Substitutions in a minibinder against Sphingomonas MutT

The target is the 8-oxo-dGTP pyrophosphatase MutT, a NUDIX family enzyme from Sphingomonas.

Target sequence: MGIHTPFCRFLYTLEVPRLGGKPAQAGALCWRRHEGRLEVLLVKAKSSGRWVLPAGWALRGRPLAATAEREAWEEAGVSGTVANTVLTVVPKRKRYRLAGEIEWQMAVFPLRVESVAEDYPEADERQRGWFAPEEAAKLVHPSSLGPVLRDIAAGR

Starting binder sequence: MTNLEVAKVLLKLFEGDDTPAGQEVKEQLRAMIEKVENGEDSVVPRASMKHLLFIMRQFPDNPRMQRGAEIIESKFQDPERAEKLAKEVLQ

Backbone model:
């Protein structure tokens, strides 16, 4: 992630990327063809035990696609080519006991997987799994990602 | 610094924040620390630290949230800066 040209240094002085006026989340829809079959990656969220996309929060001076790429590596040990355009934006919310309800949006970026590592930053913190898109659609949270994954399964 | 050490620094930083958001951060920090200290977790997970960063970024007008977010972000990207910022909190 060493962006260090003058143009890239300018990006480091920008505000945190936002969606709907709030700091954004970026998720990576990591896909590959493995043994002739299309597979997508999910990771198991530690707190809920649910299957989710690798995802992270926007950082100062970095585009959202770079966040998706970084989190695919950190959470799932995958590297590849991240698309520079968003596939979909999903709303998310969480109610906190003391802070109340926080709402935000996650931008989802396709990432074509080129390598998969066994040793990566969060290997000991969560499971990762490879699923056919139709199966991922049944497992994924938030469930609003289901139709997107079914479209991928159908070739759309 | 370990994520446990960072969590303890953050708890110190938030000692005077009685806002609902500050209390939420402290509650989550105490839970993380307790799980490691009681043996339920071996370390404070990276995912937990990333989630705190998200919460803190929702409150840009709260100086402690801004400082806390910078400490967590530096822990992941610039460990020497994270140690400097942590020492400033502990002074």
């Amino acid at each position: 992630m060493g962006i260090h040209t003058p143009f890239c240094r300018f990006l480091y002085t920008l505000e945190v990327p936002r969606l709907g006026g709030k700091p954004a989340q970026a998720g990576a829809l990591c896909w590959r063809r493995h043994e002739g079959r299309l597979e997508v990656l999910l990771v198991k969220a530690k707190s809920s035990g649910r299957w989710v996309l690798p995802a992270g929060w926007a950082l100062r001076g970095r585009p959202l696609a770079a966040t998706a790429e970084r989190e695919a590596w950190e959470e799932a040990g995958v590297s590849g080519t991240v698309a520079n355009t968003v596939l979909t934006v999903v709303p998310k919310r969480k109610r906190y006991r003391l802070a109340g309800e926080i709402e935000w949006q996650m931008a989802v970026f396709p990432l074509r997987v080129e390598s998969v590592a066994e040793d990566y930053p969060e290997a000991d913190e969560r499971q990762r799994g490879w699923f056919a898109p139709e199966e991922a659609a049944k497992l994924v949270h938030p469930s609003s990602l289901g139709p997107v994954l079914r479209d991928i399964a159908a070739g759309r | 610094m370990t994520n446990l050490e960072v969590a303890k620094v953050l708890l110190k930083l938030f000692e005077g924040d009685d806002t609902p958001a500050g209390q939420e951060v402290k509650e989550q920090l105490r839970a993380m620390i307790e799980k490691v200290e009681n043996g339920e977790d071996s370390v404070v997970p990276r995912a937990s630290m990333k989630h705190l960063l998200f919460i803190m970024r929702q409150f840009p007008d709260n100086p402690r949230m801004q400082r806390g977010a910078e400490i967590i972000e530096s822990k992941f990207q610039d460990p020497e800066r994270a140690e400097k910022l942590a020492k400033e909190v502990l002074q």

All structures and binding outcomes here were predicted computationally, and none was measured in an experiment.

The first mutant was Arg57Val, in the binder's third helix, where the arginine sat close to the target's Arg60. With this substitution, predicted binding went up sharply, and the mutant became the parent sequence. Valine packed against the target's Val16 and Trp57, while the binder's Lys50 gained a salt bridge to the target's Glu75. The likely explanation is that a repulsion between positive charges gave way to a compact hydrophobic contact.

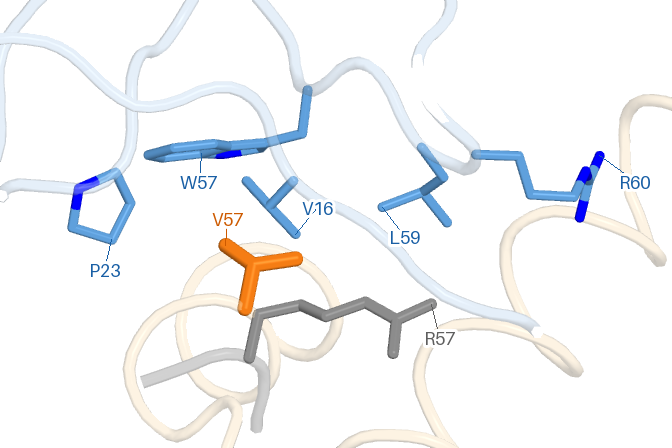
Arg57Val near the target's Val16, Trp57 and Arg60, with the old side chain in gray, the new one in orange and target residues in blue. Dashes in these pictures mark polar contacts in a single prediction; the text counts only contacts that most of the models share.

Glu88Tyr, in the binder's fifth helix, replaced a residue with no steady target contact. The verdict was essentially unchanged predicted binding, so the parent sequence stayed. The tyrosine only grazed the target's His4, probably too little to matter.

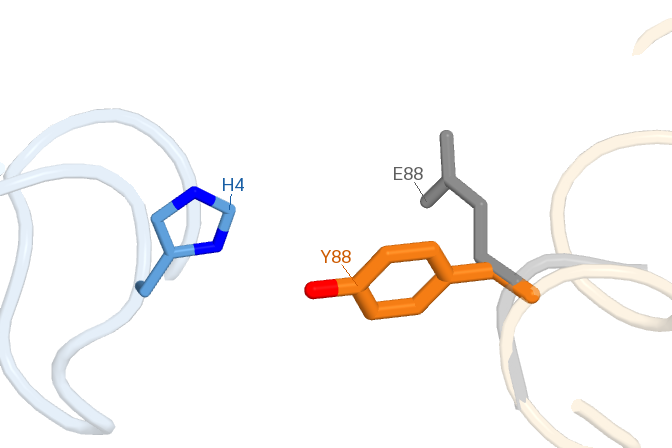
Glu88Tyr and the target's His4.

Phe54Trp changed a third-helix ring that lay against the target's Trp57, Tyr96 and Trp104. Carrying it, the binder was predicted to bind worse than the parent sequence, and it was dropped. Of those partners, tryptophan kept only Trp57. The larger indole presumably fitted poorly among the target's aromatic rings.

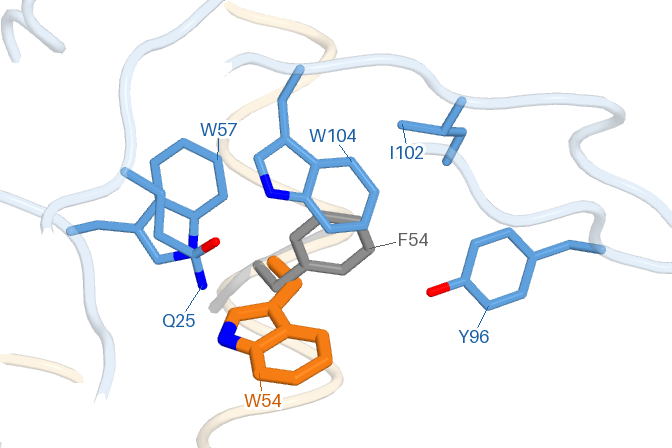
Phe54Trp with the target's Trp57, Tyr96 and Trp104.

Arg67Met, in the binder's fourth helix, replaced an arginine resting on the target's Phe10. It came out about neutral for predicted binding and was not kept. Methionine touched both Phe10 and the target's Tyr12, but may have offered little beyond what the arginine's aliphatic stem already supplied.

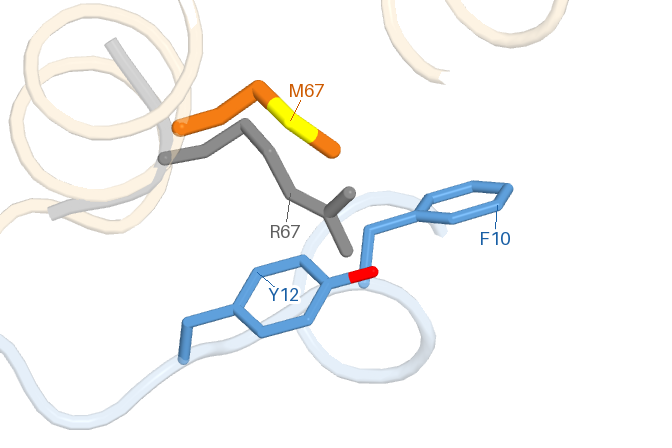
Arg67Met beside the target's Phe10 and Tyr12.

Phe54Tyr returned to the binder's phenylalanine among the target's Trp57, Tyr96 and Trp104. Predicted binding went up, and the substitution joined Arg57Val in the parent sequence. Tyrosine gave up the Tyr96 contact but held Trp57 and Trp104, and it packed against and hydrogen bonded to the target's Gln25. Nearby, the binder's Gln58 gained a hydrogen bond to the backbone of the target's Glu103. Taken with the tryptophan result, this suggests a site that suits a six-membered ring and rewards a hydroxyl at its tip.

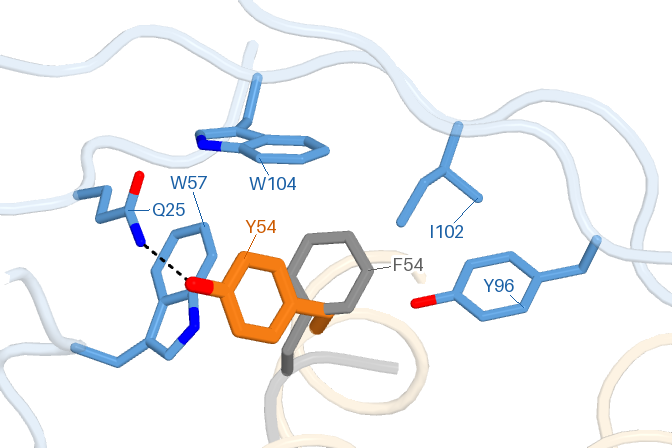
Phe54Tyr with the target's Gln25, Trp57, Tyr96 and Trp104.

Ile55Tyr altered the neighboring binder residue, which packed against the target's Tyr96. The prediction was greatly reduced binding, and the isoleucine stayed. The new ring reached the target's Ala99 and Ile102 as well as Tyr96, but the binder's His51 lost its hydrogen bond to Tyr96, and its Tyr54 lost the one to Gln25. The extra bulk seems to have gained contacts at the expense of well-placed neighbors.

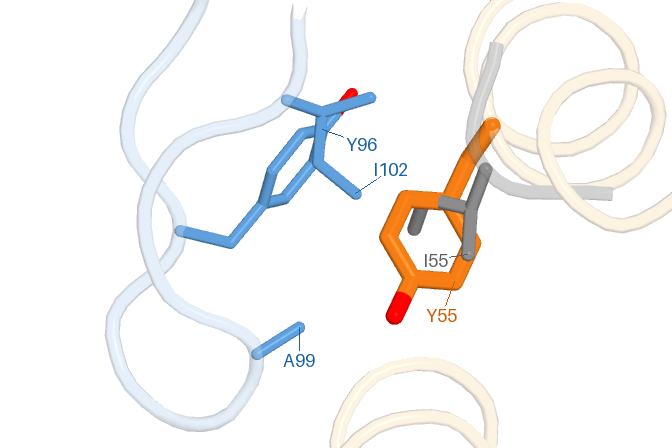
Ile55Tyr with the target's Tyr96, Ala99 and Ile102.

Ile55Glu put a charge in place of the same isoleucine against the target's Tyr96. This mutant was predicted to bind far worse than the parent sequence and was set aside. Glutamate hydrogen bonded to the backbone of the target's Arg97 and Leu98, but the binder shifted, and its Glu24 lost a hydrogen bond to that same Arg97 backbone. The glutamates may have competed for the loop. Both substitutions at position 55 suggest that a modest hydrophobic side chain leaves the surrounding contacts best aligned.

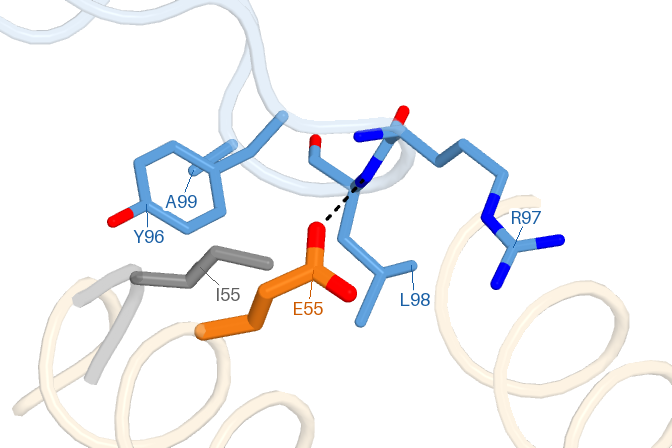
Ile55Glu beside the target's Tyr96, Arg97 and Leu98.

Gln58Leu replaced a third-helix glutamine that packed against the target's Pro23 and Ile102 and hydrogen bonded to the Glu103 backbone. It was computed to be detrimental and was not carried forward. Leucine kept the packing but could not make the hydrogen bond, and the binder's Leu53 and Val57 lost contact with the target's Trp57 and Pro23, respectively. The amide probably helped fix the helix against this strand of the target.

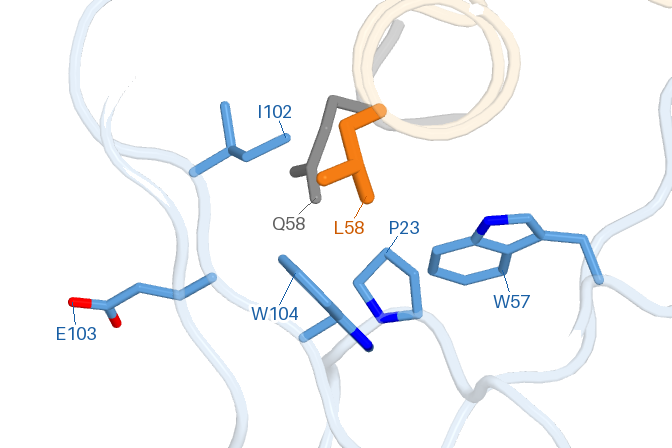
Gln58Leu with the target's Pro23, Ile102 and Glu103.

Arg46Val, early in the binder's third helix, replaced an arginine that formed salt bridges with the target's Glu74 and Glu122, packed against Pro121 and hydrogen bonded through its backbone to Glu125. Predicted binding went down, so the parent sequence was retained. Valine preserved the backbone bond and touched Glu122 and Glu125, but the salt bridges vanished, as did the one from the binder's Lys50 to the target's Glu75. A short, uncharged side chain apparently served this acidic patch poorly.

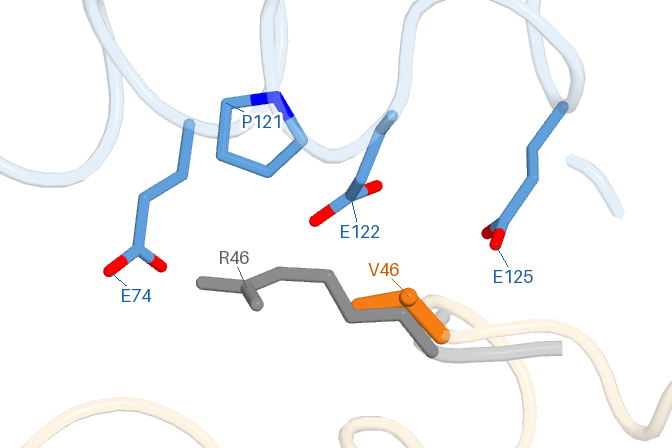
Arg46Val with the target's Glu74, Pro121, Glu122 and Glu125.

Gln66His changed a fourth-helix residue that only brushed the target's Phe10, Tyr12, Thr13 and Leu14. The verdict was about the same predicted binding, and the glutamine stayed. Histidine settled against Thr13 and Leu14 and hydrogen bonded to the Leu14 backbone. The contacts do not explain why this brought no gain.

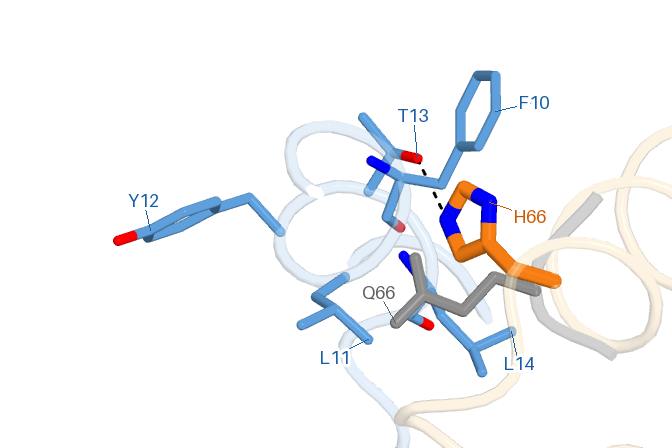
Gln66His beside the target's Thr13 and Leu14.

Arg64Met, also in the binder's fourth helix, replaced an arginine with no consistent target contact. Carrying it, the binder was predicted to bind better, and this mutant became the parent sequence. Methionine made no steady contact either, and the binder's Val57 lost its contact with the target's Val16, so the interface does not account for the gain. An effect on the binder's own packing or overall charge is only a guess.

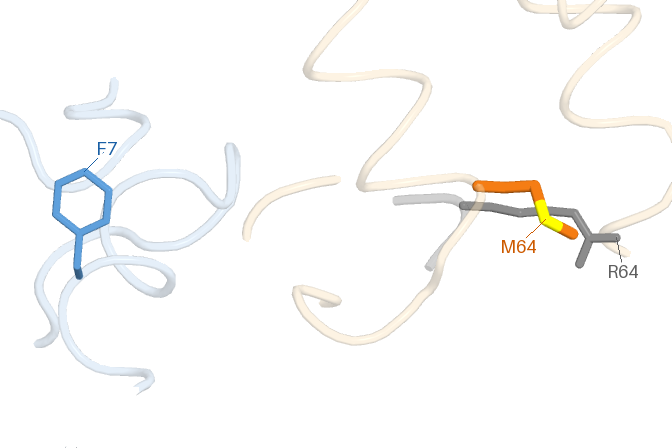
Arg64Met and the target's Phe7.

Val57Arg restored the binder's original residue where valine now packed against the target's Pro23 and Trp57. It was predicted to be strongly detrimental, and the valine was kept. No reliable bound arrangement emerged, so the new contacts could not be read. The result agreed with the first mutant, and plausibly reflects a long, positive side chain returning to a hydrophobic spot near the target's Arg60.

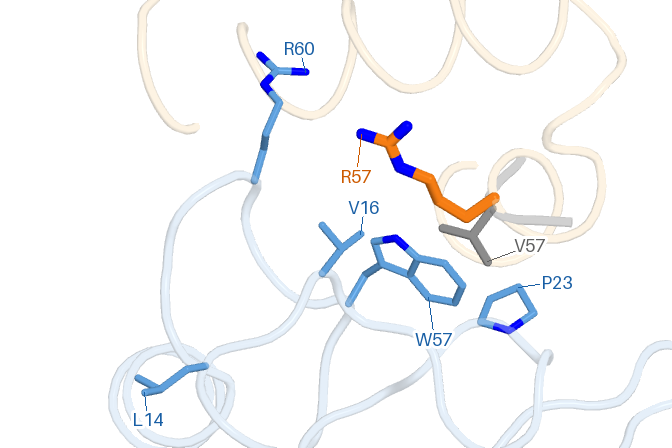
Val57Arg with the target's Pro23, Trp57 and Arg60.

Lys50Glu reversed the charge of a third-helix lysine that formed salt bridges with the target's Glu71, Glu74, Glu75 and Glu122. Predicted binding fell steeply, and the mutant was discarded. The binder could not be placed on the target with any confidence. Most likely, a carboxylate facing this acidic cluster turned attraction into repulsion.

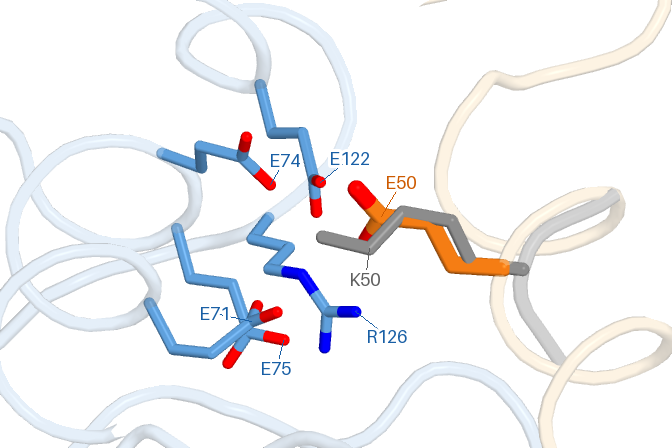
Lys50Glu laid onto the parent sequence's pose, with the target's Glu71, Glu74, Glu75 and Glu122.

Glu27Lys, in the binder's second helix, replaced a glutamate that paired with the target's Arg97 and packed against Leu98. The computed verdict was much weaker binding, leaving the parent sequence as it was. Lysine still touched Leu98 but put a positive charge beside Arg97. The binder's Glu24 also lost its hydrogen bonds to the Arg97 and Ala99 backbone, suggesting that the repulsion loosened the hold on this whole loop.

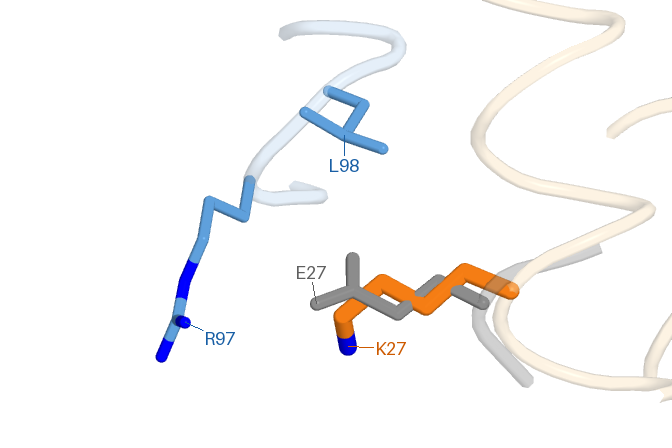
Glu27Lys beside the target's Arg97 and Leu98.

Arg46Val was then tried on the parent sequence containing Met64, where the binder's arginine still paired with the target's Glu74 and Glu122. This mutant was predicted to bind far worse and was not kept. Valine again retained the backbone bond to the target's Glu125 while those salt bridges and the link from the binder's Lys50 to Glu75 disappeared. Losses in both backgrounds point to the arginine's charge and reach, though it is unclear why this one was larger.

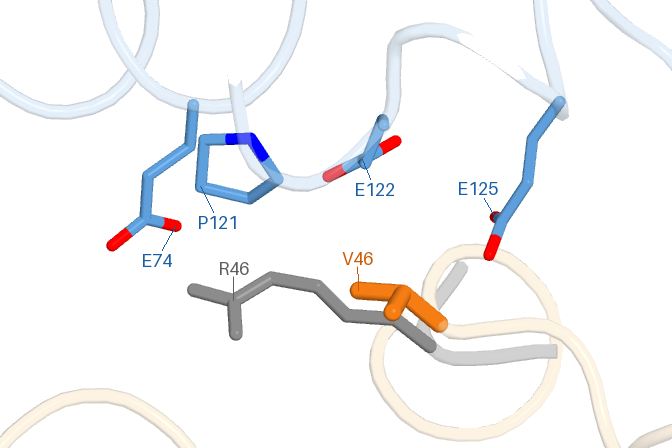
Arg46Val in the Met64 background, with the target's Glu74, Glu122 and Glu125.

The best design overall was Phe54Tyr/Arg57Val/Arg64Met, which had a confidently modelled interface and was predicted to bind far better than the starting binder.

Final binder sequence: MTNLEVAKVLLKLFEGDDTPAGQEVKEQLRAMIEKVENGEDSVVPRASMKHLLYIMVQFPDNPMMQRGAEIIESKFQDPERAEKLAKEVLQ

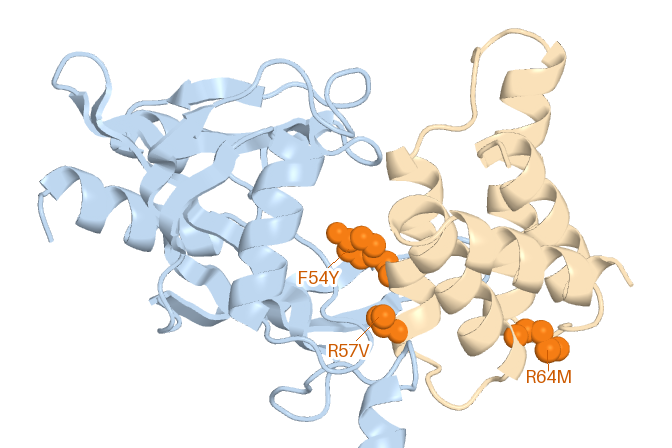
The final complex, with the target in pale blue, the binder in pale orange and the side chains that differ from the start as orange spheres.

For this target, the predictions favor a binder whose third helix carries most of the interface. Long, positive side chains at binder positions 46 and 50 suit the acidic patch around the target's Glu74 and Glu122. Further along, the favored binder residues are tyrosine at 54 for the target's Gln25, Trp57 and Trp104, isoleucine at 55 against Tyr96, a small hydrophobic residue at 57 against Pro23 and Trp57, and glutamine at 58 to reach the Glu103 backbone. On the second helix, an acidic residue at 27 complements the target's Arg97, alongside the binder's Glu24, which holds the backbone of that loop. Methionine was preferred to arginine at binder position 64 for no evident reason.

The predictions argue against reversing the binder's charges at 27 or 50, and against valine at 46, tryptophan at 54, a large ring or an acid at 55, arginine at 57 and leucine at 58. Extra contacts at binder positions 66, 67 and 88 made little difference, so an added contact alone was a poor guide to predicted binding.